User: My target is PduU, a propanediol utilization protein from Peptoniphilaceae. Which site does my 70-residue minibinder cover?

Target: MKKLKRTIQEGVPAKQITMLHLIASPDPVLYQKVLIDPKRALGIINMSPWEGAIIAADLADKAAPIEIKLVDRFKGVVFIQGDRDSVYTALDRVRRVFDSDYGYTVPSVTES

Starting binder: DDEFERAAARFSPEFQEEVRRELEELIRLLESGGAKRALEKVFVEILKDSDDEEEVREELRRLRRFLEQR

The two are predicted to dock like this:
Amino acid sequence: MKKLKRTIQEGVPAKQITMLHLIASPDPVLYQKVLIDPKRALGIINMSPWEGAIIAADLADKAAPIEIKLVDRFKGVVFIQGDRDSVYTALDRVRRVFDSDYGYTVPSVTES
Amino acid sequence: DDEFERAAARFSPEFQEEVRRELEELIRLLESGGAKRALEKVFVEILKDSDDEEEVREELRRLRRFLEQR
Repeated sequence: MKKLKRTIQEGVPAKQITMLHLIASPDPVLYQKVLIDPKRALGIINMSPWEGAIIAADLADKAAPIEIKLVDRFKGVVFIQGDRDSVYTALDRVRRVFDSDYGYTVPSVTES
Repeated sequence: DDEFERAAARFSPEFQEEVRRELEELIRLLESGGAKRALEKVFVEILKDSDDEEEVREELRRLRRFLEQR
């Protein structure tokens, strides 16, 4: 049996998450730049088109007890904070839903 | 506590109400109470980053189109 059509892959506007990253102990200097709490883990979502960041932030907030710290609409970036496990859970849920339900190209969650 | 009102304060009262109505409509579009917080932060950023009412309207119209087509 076949498929699905190859035309779906061409000519469709690219929808992608380019980064899902967790920083367990963010550098305190980030507090001065973006008001990041250095005592909590930081989650970073980067995607295009940037409007998807609204959906991603909402989904992250529903998935785990995290706080949305920043949405940068020029770069398509969302910062979230919470304890490490909550941030990971939120990022993983965003990855799965965007992959399975919205058809985005998504990366693995990375950690530092 | 009222970052929206502070960000909107430099615009006319009529425009502030226009933006507030759009926020409520987009919250309804997402069918999620959780979306309210995320949308509020984005609206605050749009109000802070935009030079004038026309730029705000353009950004909000772009956002609405995206959310309607998701």

Advisor: It covers a mostly helical surface where the target's hydrophobic Trp50, Ile54 and Ile55 lie among charged Glu51, Asp58, Lys62 and Arg73. The binder meets it with helices 3 and 4 and adjoining loops. Every structure and binding effect here is computed by a predictive model, not measured. Each design is compared with the incumbent, the best so far.

User: True or false: swapping Gly34 to Tyr and Leu63 to Lys in the binder changes predicted binding very little.

Advisor: False; predicted binding deteriorates. Gly34 in helix 3 grazes target Asp58 and Asp61, while Leu63 in helix 4 rests against target Glu51 and Ile54. The variant cannot be placed reliably. A charge beside that isoleucine may be costly, but either swap could be responsible. The start remains the incumbent.

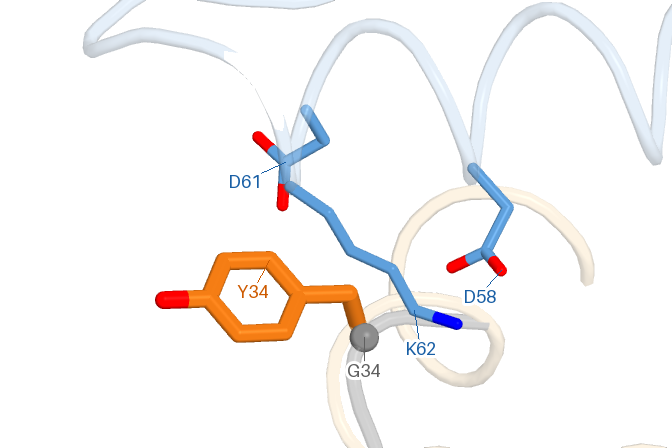
Gly34 to Tyr, overlaid on the earlier pose near target Asp58, Asp61 and Lys62, with the old side chain gray, the new orange and target residues blue. In every panel, a dashed line is a polar contact in that particular model; the description keeps to bonds found in a majority of the models.

User: Is the design with Ala38 to Gly and Leu67 to Tyr worth synthesizing for tighter binding?

Advisor: No, it is predicted to bind worse. Ala38 in helix 3 skims target Ile54, Ala57 and Ile68, and Leu67 in helix 4 leans on target Ile55. No dependable pose emerges afterward. Glycine may loosen the helix, or tyrosine may fit poorly.

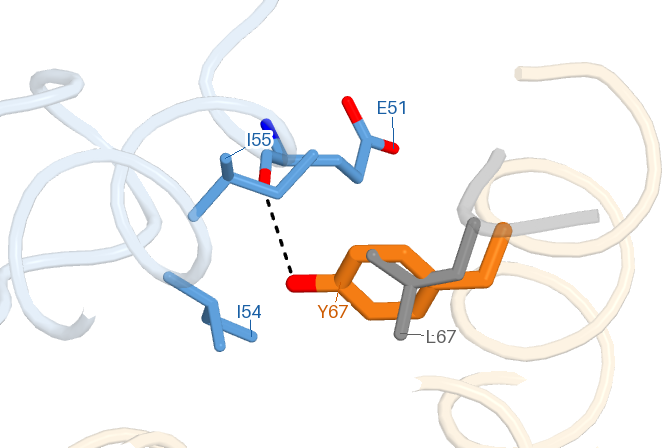
Leu67 to Tyr beside target Glu51, Ile54 and Ile55.

User: Do Glu14 to Ala and Arg62 to Tyr undermine what the incumbent does well?

Advisor: No, they build on it with a large predicted gain, giving a new incumbent. Position 14, in helix 2, has no consistent target contact either way. Position 62, in helix 4, trades its salt bridge to target Glu51 for packing. The binder shifts: Leu30 meets target Ile54 and Asp58, the backbone hydrogen bond to that aspartate passes from Ala35 to Glu31, and Leu39 and Val42 leave the isoleucine. Neither swap can be credited alone.

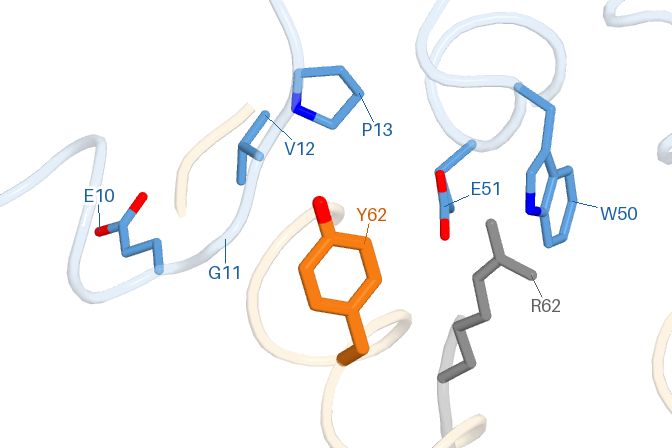
Arg62 to Tyr near target Val12, Pro13, Trp50 and Glu51.

User: True or false: with Ala35 to Met and Glu59 to Leu, the design no longer binds as well as the incumbent.

Advisor: True, it is predicted to bind far less well. Ala35 in helix 3 sits against target Asp58, and Glu59 in helix 4 forms a salt bridge with target Arg73. The variant has no reliable placement. Leucine cannot keep that bridge, and methionine may crowd the target helix.

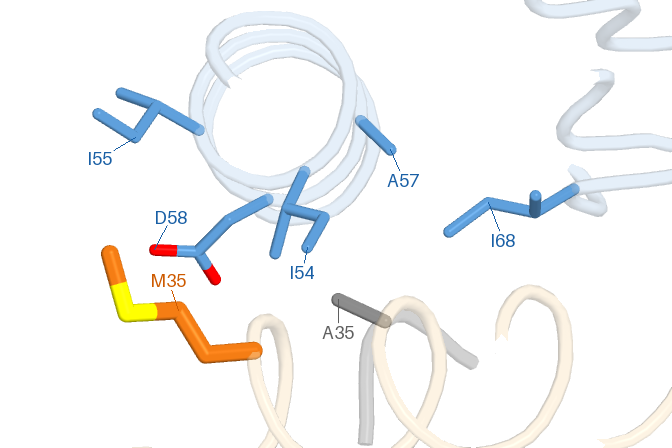
Ala35 to Met near target Ile54, Ala57 and Asp58.

User: After Leu63 to His and Leu67 to Phe, does binding go down?

Advisor: Yes, predicted binding falls sharply. The incumbent's two leucines cover target Glu51, Ile54 and Ile55, whereas the variant finds no convincing pose. Flat, rigid rings may fit this patch less well than leucine's branched tip.

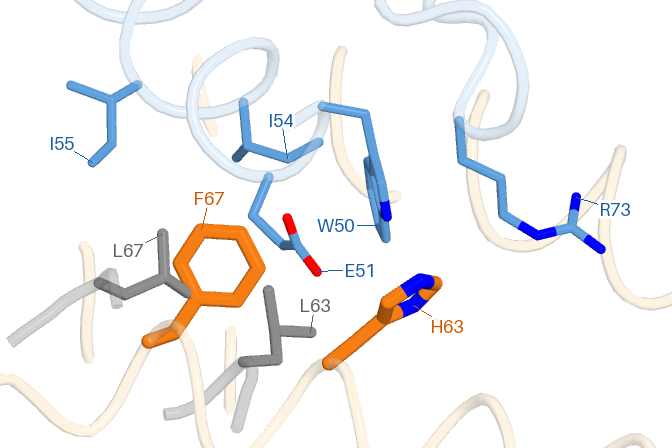
Leu63 to His and Leu67 to Phe facing target Glu51, Ile54 and Ile55.

User: Do Tyr62 to Leu and Arg70 to Met reduce affinity?

Advisor: Yes, computed affinity decreases greatly. At the binder's end, Met70 keeps arginine's contacts with target Ile55 and Tyr102 and adds Phe98. However, position 62 lets go of target Glu51, and binder Phe66 leaves target Ile55, losses that may outweigh the addition.

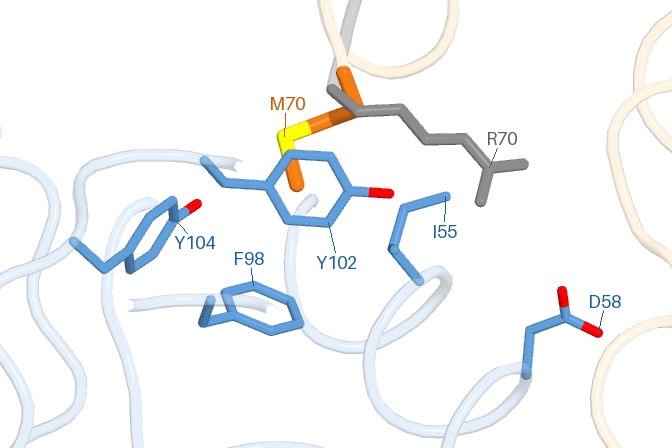
Arg70 to Met near target Ile55, Phe98 and Tyr102.

User: True or false: Ala35 to Gly and Tyr62 to Arg change binding very little.

Advisor: False; predicted binding improves, and this becomes the incumbent. Arg62 restores the salt bridge to target Glu51. Gly35 only brushes target Asp58, where alanine packs, but binder Ser32 gains a hydrogen bond to that residue's backbone, and the Gly34 backbone bonds to target Asp61. Removing a methyl may let this turn settle closer, though the swaps are not separated.

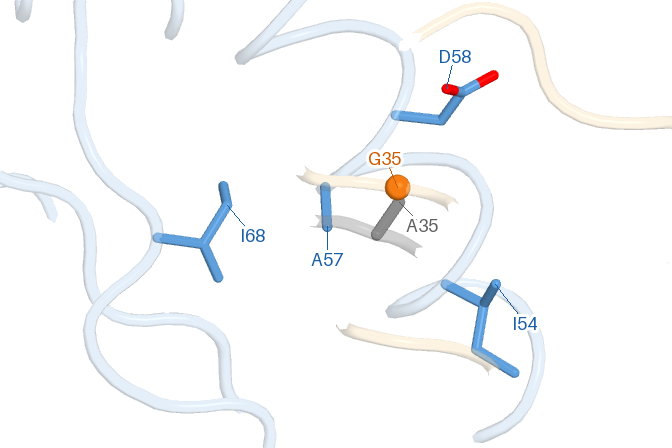
Ala35 to Gly beside target Ile54, Ala57 and Asp58.

User: Is Glu59 to Pro with Leu63 to Tyr worth making for tighter binding?

Advisor: No, it is expected to bind far worse. Tyr63 keeps leucine's partners and adds target Trp50, but binder Val42 loses that tryptophan. Pro59 gives up the salt bridge to target Arg73 and, lacking a backbone NH, may distort helix 4.

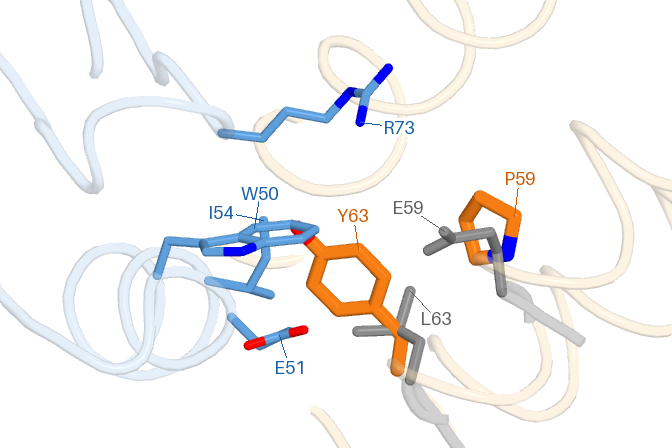
Glu59 to Pro and Leu63 to Tyr near target Trp50, Glu51, Ile54 and Arg73.

User: Do Ser32 to Thr and Gly33 to Pro undermine the incumbent?

Advisor: No, predicted binding keeps pace, though the incumbent stays. In the loop before helix 3, threonine retains serine's hydroxyl and its hydrogen bonds to target Asp58 and Asp61. Position 33 just grazes that Asp61 either way, and it begins the helix, where proline is often tolerated.

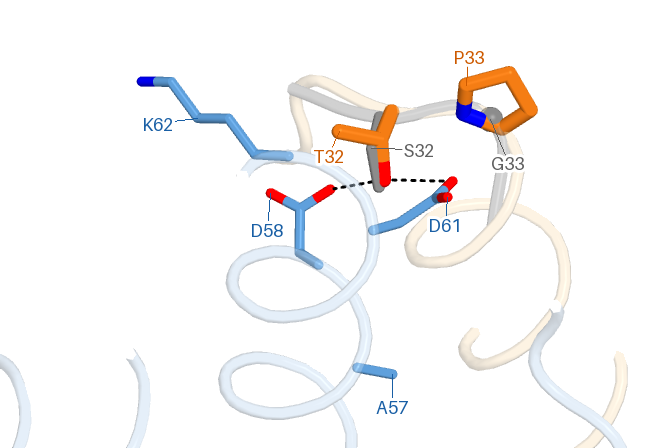
Ser32 to Thr and Gly33 to Pro beside target Asp58, Asp61 and Lys62.

User: True or false: with Ser32 to His and Gly33 to Arg, binding falls short of the incumbent's.

Advisor: True, by a wide predicted margin. His32 keeps the backbone bond to target Asp58 and a bond to Asp61, but loses serine's side-chain bonds to Asp58. Arg33 forms no salt bridge with either aspartate, and binder Leu30 comes off Asp58. The loop may depend on a small hydroxyl side chain.

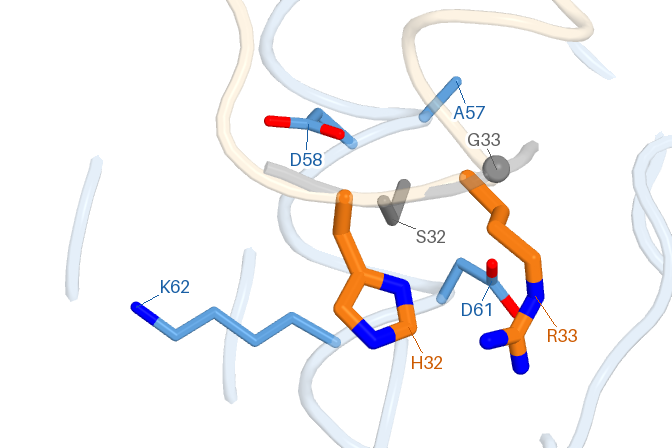
Ser32 to His and Gly33 to Arg beside target Asp58, Asp61 and Lys62.

User: Does binding drop after Leu63 to Ile and Phe66 to Tyr?

Advisor: Yes, modelled binding drops steeply. Position 63 moves from target Glu51 and Ile54 to Trp50. Further along helix 4, Tyr66 gains a hydrogen bond to target Tyr104 but loses phenylalanine's packing against target Pro49 and Ile55. The polar bond apparently cannot repay the lost hydrophobic contact.

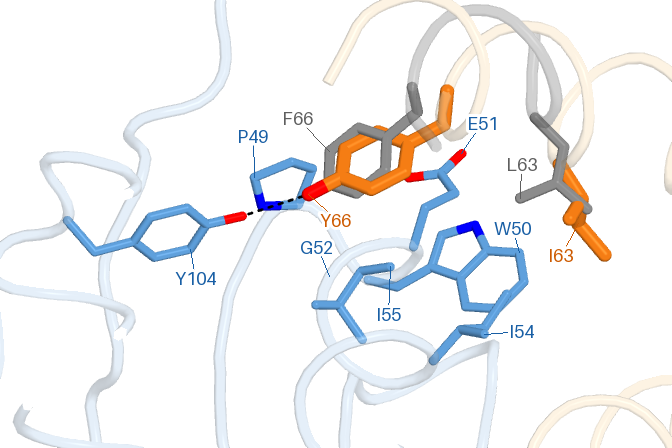
Leu63 to Ile and Phe66 to Tyr near target Trp50, Glu51, Ile55 and Tyr104.

User: Do Glu45 to Asn and Arg70 to Gly lower affinity?

Advisor: Yes, predicted affinity is much lower. Position 45 in helix 3 stays at the fringe of target Val71 and Arg73. Gly70 has no side chain to lay across target Ile55 and Tyr102 as arginine does, a plausible source of the loss.

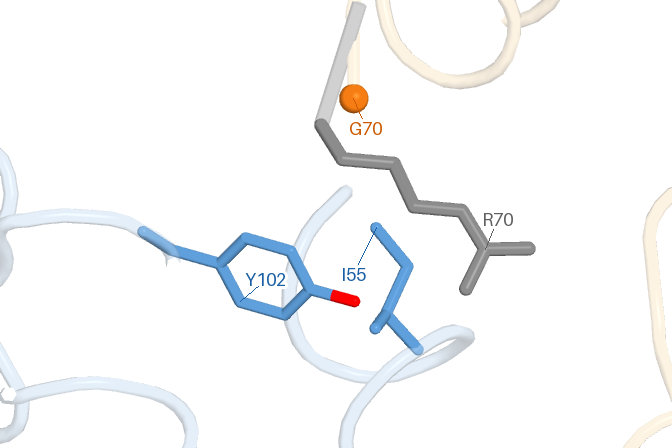
Arg70 to Gly beside target Ile55 and Tyr102.

User: True or false: Phe66 to Tyr and Arg70 to Pro make little difference to binding.

Advisor: False; computed binding weakens. Tyr66 holds target Pro49 and Glu51 but loses Gly52 and Ile55, while Pro70 merely skims target Asp101 and Tyr102. Both positions thus leave Ile55, which may explain the decline.

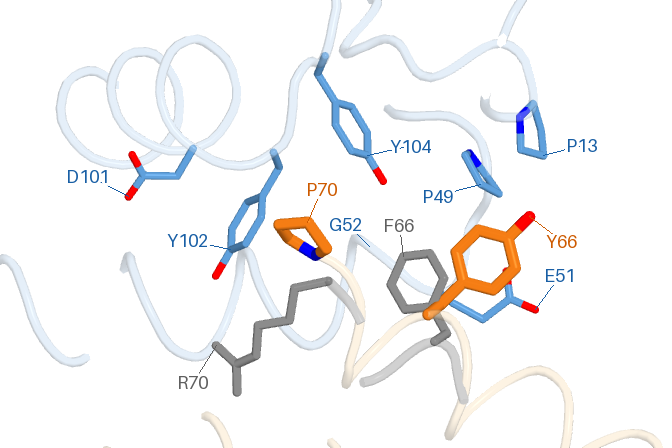
Phe66 to Tyr and Arg70 to Pro near target Pro49, Glu51, Asp101 and Tyr102.

User: Would Val42 to Ser with Leu63 to Ala be worth synthesizing?

Advisor: No, its predicted binding is far weaker. Val42 in helix 3 contacts target Trp50 and Ile54, but serine keeps only the tryptophan. Ala63 also loses target Ile54 and hardly reaches Glu51. The smaller side chains probably leave this hydrophobic patch poorly covered.

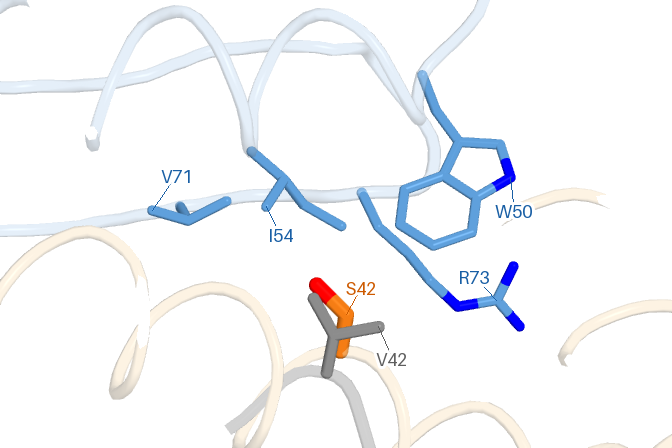
Val42 to Ser near target Trp50, Ile54 and Val71.

User: Do Glu31 to Asn and Ile46 to Glu undercut the incumbent's strengths?

Advisor: Yes, severely, in the prediction. In the loop, Asn31 keeps the backbone bond to target Asp58 but loses glutamate's packing and salt bridge with target Lys62. In helix 3, Glu46 replaces packing against target Arg73 with a salt bridge, which seems not to compensate.

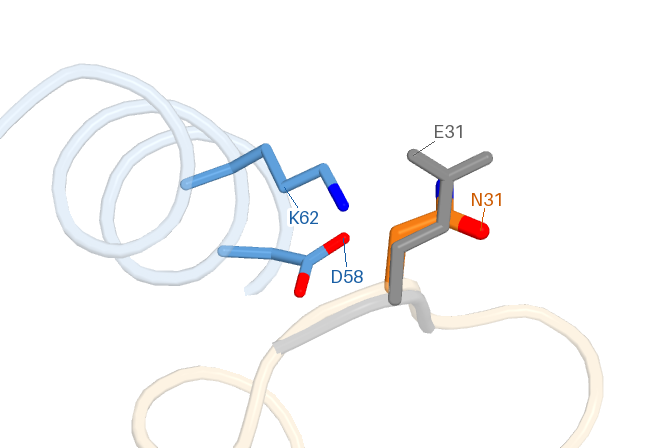
Glu31 to Asn beside target Asp58 and Lys62.

User: True or false: with Ser32 to Arg and Leu63 to Val, the design no longer matches the incumbent.

Advisor: True, it is modelled to bind far less well. Arg32 loses serine's hydrogen bonds, and neighboring Leu30 and Glu31 lose contacts with target Asp58, suggesting a dislodged loop. Val63 keeps target Ile54 but exchanges Glu51 for Trp50. A new salt bridge from binder Arg37 to target Asp61 does not rescue the design.

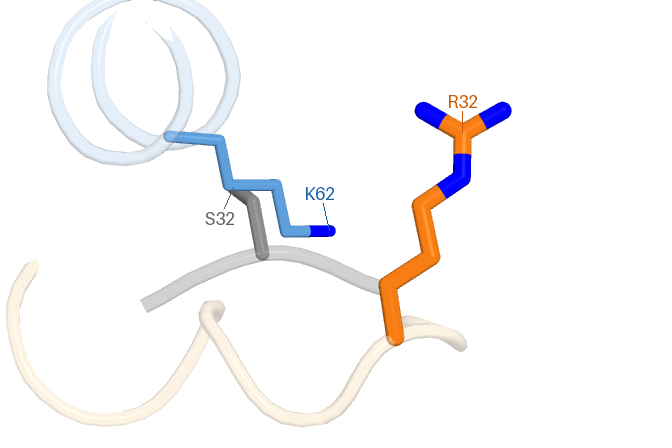
Ser32 to Arg near target Lys62, with the old binder overlaid on the new pose.

User: After Gly35 to Asn and Leu39 to Trp, does binding go down?

Advisor: Yes, predicted binding goes down a long way. In the incumbent's helix 3, Gly35 lies lightly against the target helix and Leu39 contacts target Ile54. The variant has no trustworthy pose, so crowding by the larger side chains is only a guess.

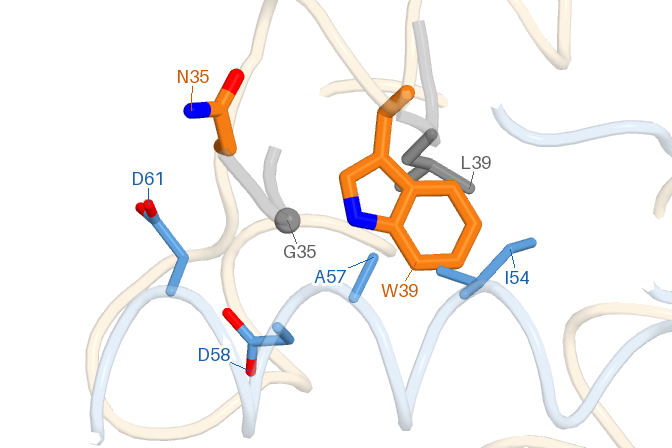
Gly35 to Asn and Leu39 to Trp, overlaid on the earlier pose near target Ile54, Ala57, Asp58 and Asp61.

User: Do Phe66 to Met and Arg70 to Tyr reduce affinity?

Advisor: No, predicted affinity increases, making this the incumbent. Flexible Met66 preserves phenylalanine's contacts with target Pro49, Glu51, Gly52 and Ile55. Tyr70 stays on target Ile55, trades Tyr102 for Asp58 and Leu59, and hydrogen-bonds to that aspartate. Binder Leu67 also gains target Ile54. A ring tipped with a hydroxyl plausibly suits this mixed hydrophobic and acidic surface, though the gain belongs to the pair.

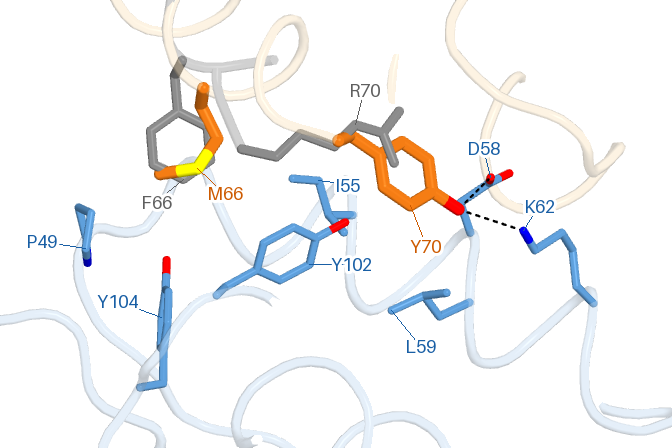
Phe66 to Met and Arg70 to Tyr near target Pro49, Ile55, Asp58 and Leu59.

User: True or false: Ser32 to Asn and Leu67 to Arg leave binding nearly unchanged.

Advisor: False; predicted binding deteriorates greatly. Asn32 rests on target Lys62 without serine's bonds to target Asp58 and Asp61. Arg67 abandons target Ile54 and Ile55, probably because a charged group suits them poorly.

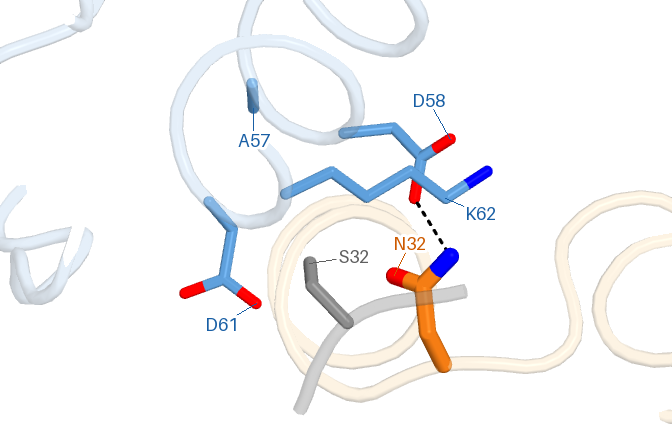
Ser32 to Asn beside target Asp58, Asp61 and Lys62.

User: Which design comes out best, and what does this target want?

Advisor: The best carries Glu14 to Ala, Ala35 to Gly, Phe66 to Met and Arg70 to Tyr. Its interface is confidently modelled, and its predicted binding is far better than the start's.

Final binder: DDEFERAAARFSPAFQEEVRRELEELIRLLESGGGKRALEKVFVEILKDSDDEEEVREELRRLRRMLEQY

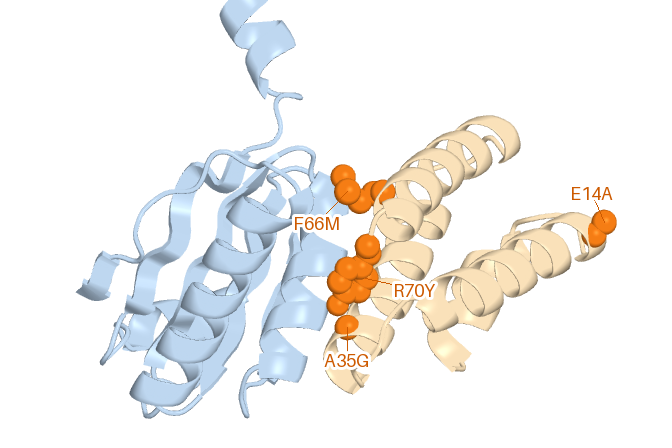
The final complex, with the target pale blue, the binder pale orange and side chains that differ from the start as orange spheres.

The swaps come in pairs, so preferences at single positions are inferences. The predictions favor covering the target's hydrophobic patch around Trp50, Ile54 and Ile55 with binder Leu30, Leu39, Val42, Leu63, Met66 and Leu67, with Tyr70 reaching from that patch to target Asp58.

At the polar edges, they favor binder Glu31 against target Lys62, serine or threonine at 32 for target Asp58 and Asp61, and glycines at 34 and 35. The best design also keeps binder Arg62 paired with target Glu51, and binder Ile46, Asp49 and Glu59 around target Arg73.

They disfavor designs that add bulk at binder positions 32, 34 or 35, replace Leu63 or Leu67, put tyrosine at 66 or glycine or proline at 70, or give up hydrophobic packing for an isolated polar contact.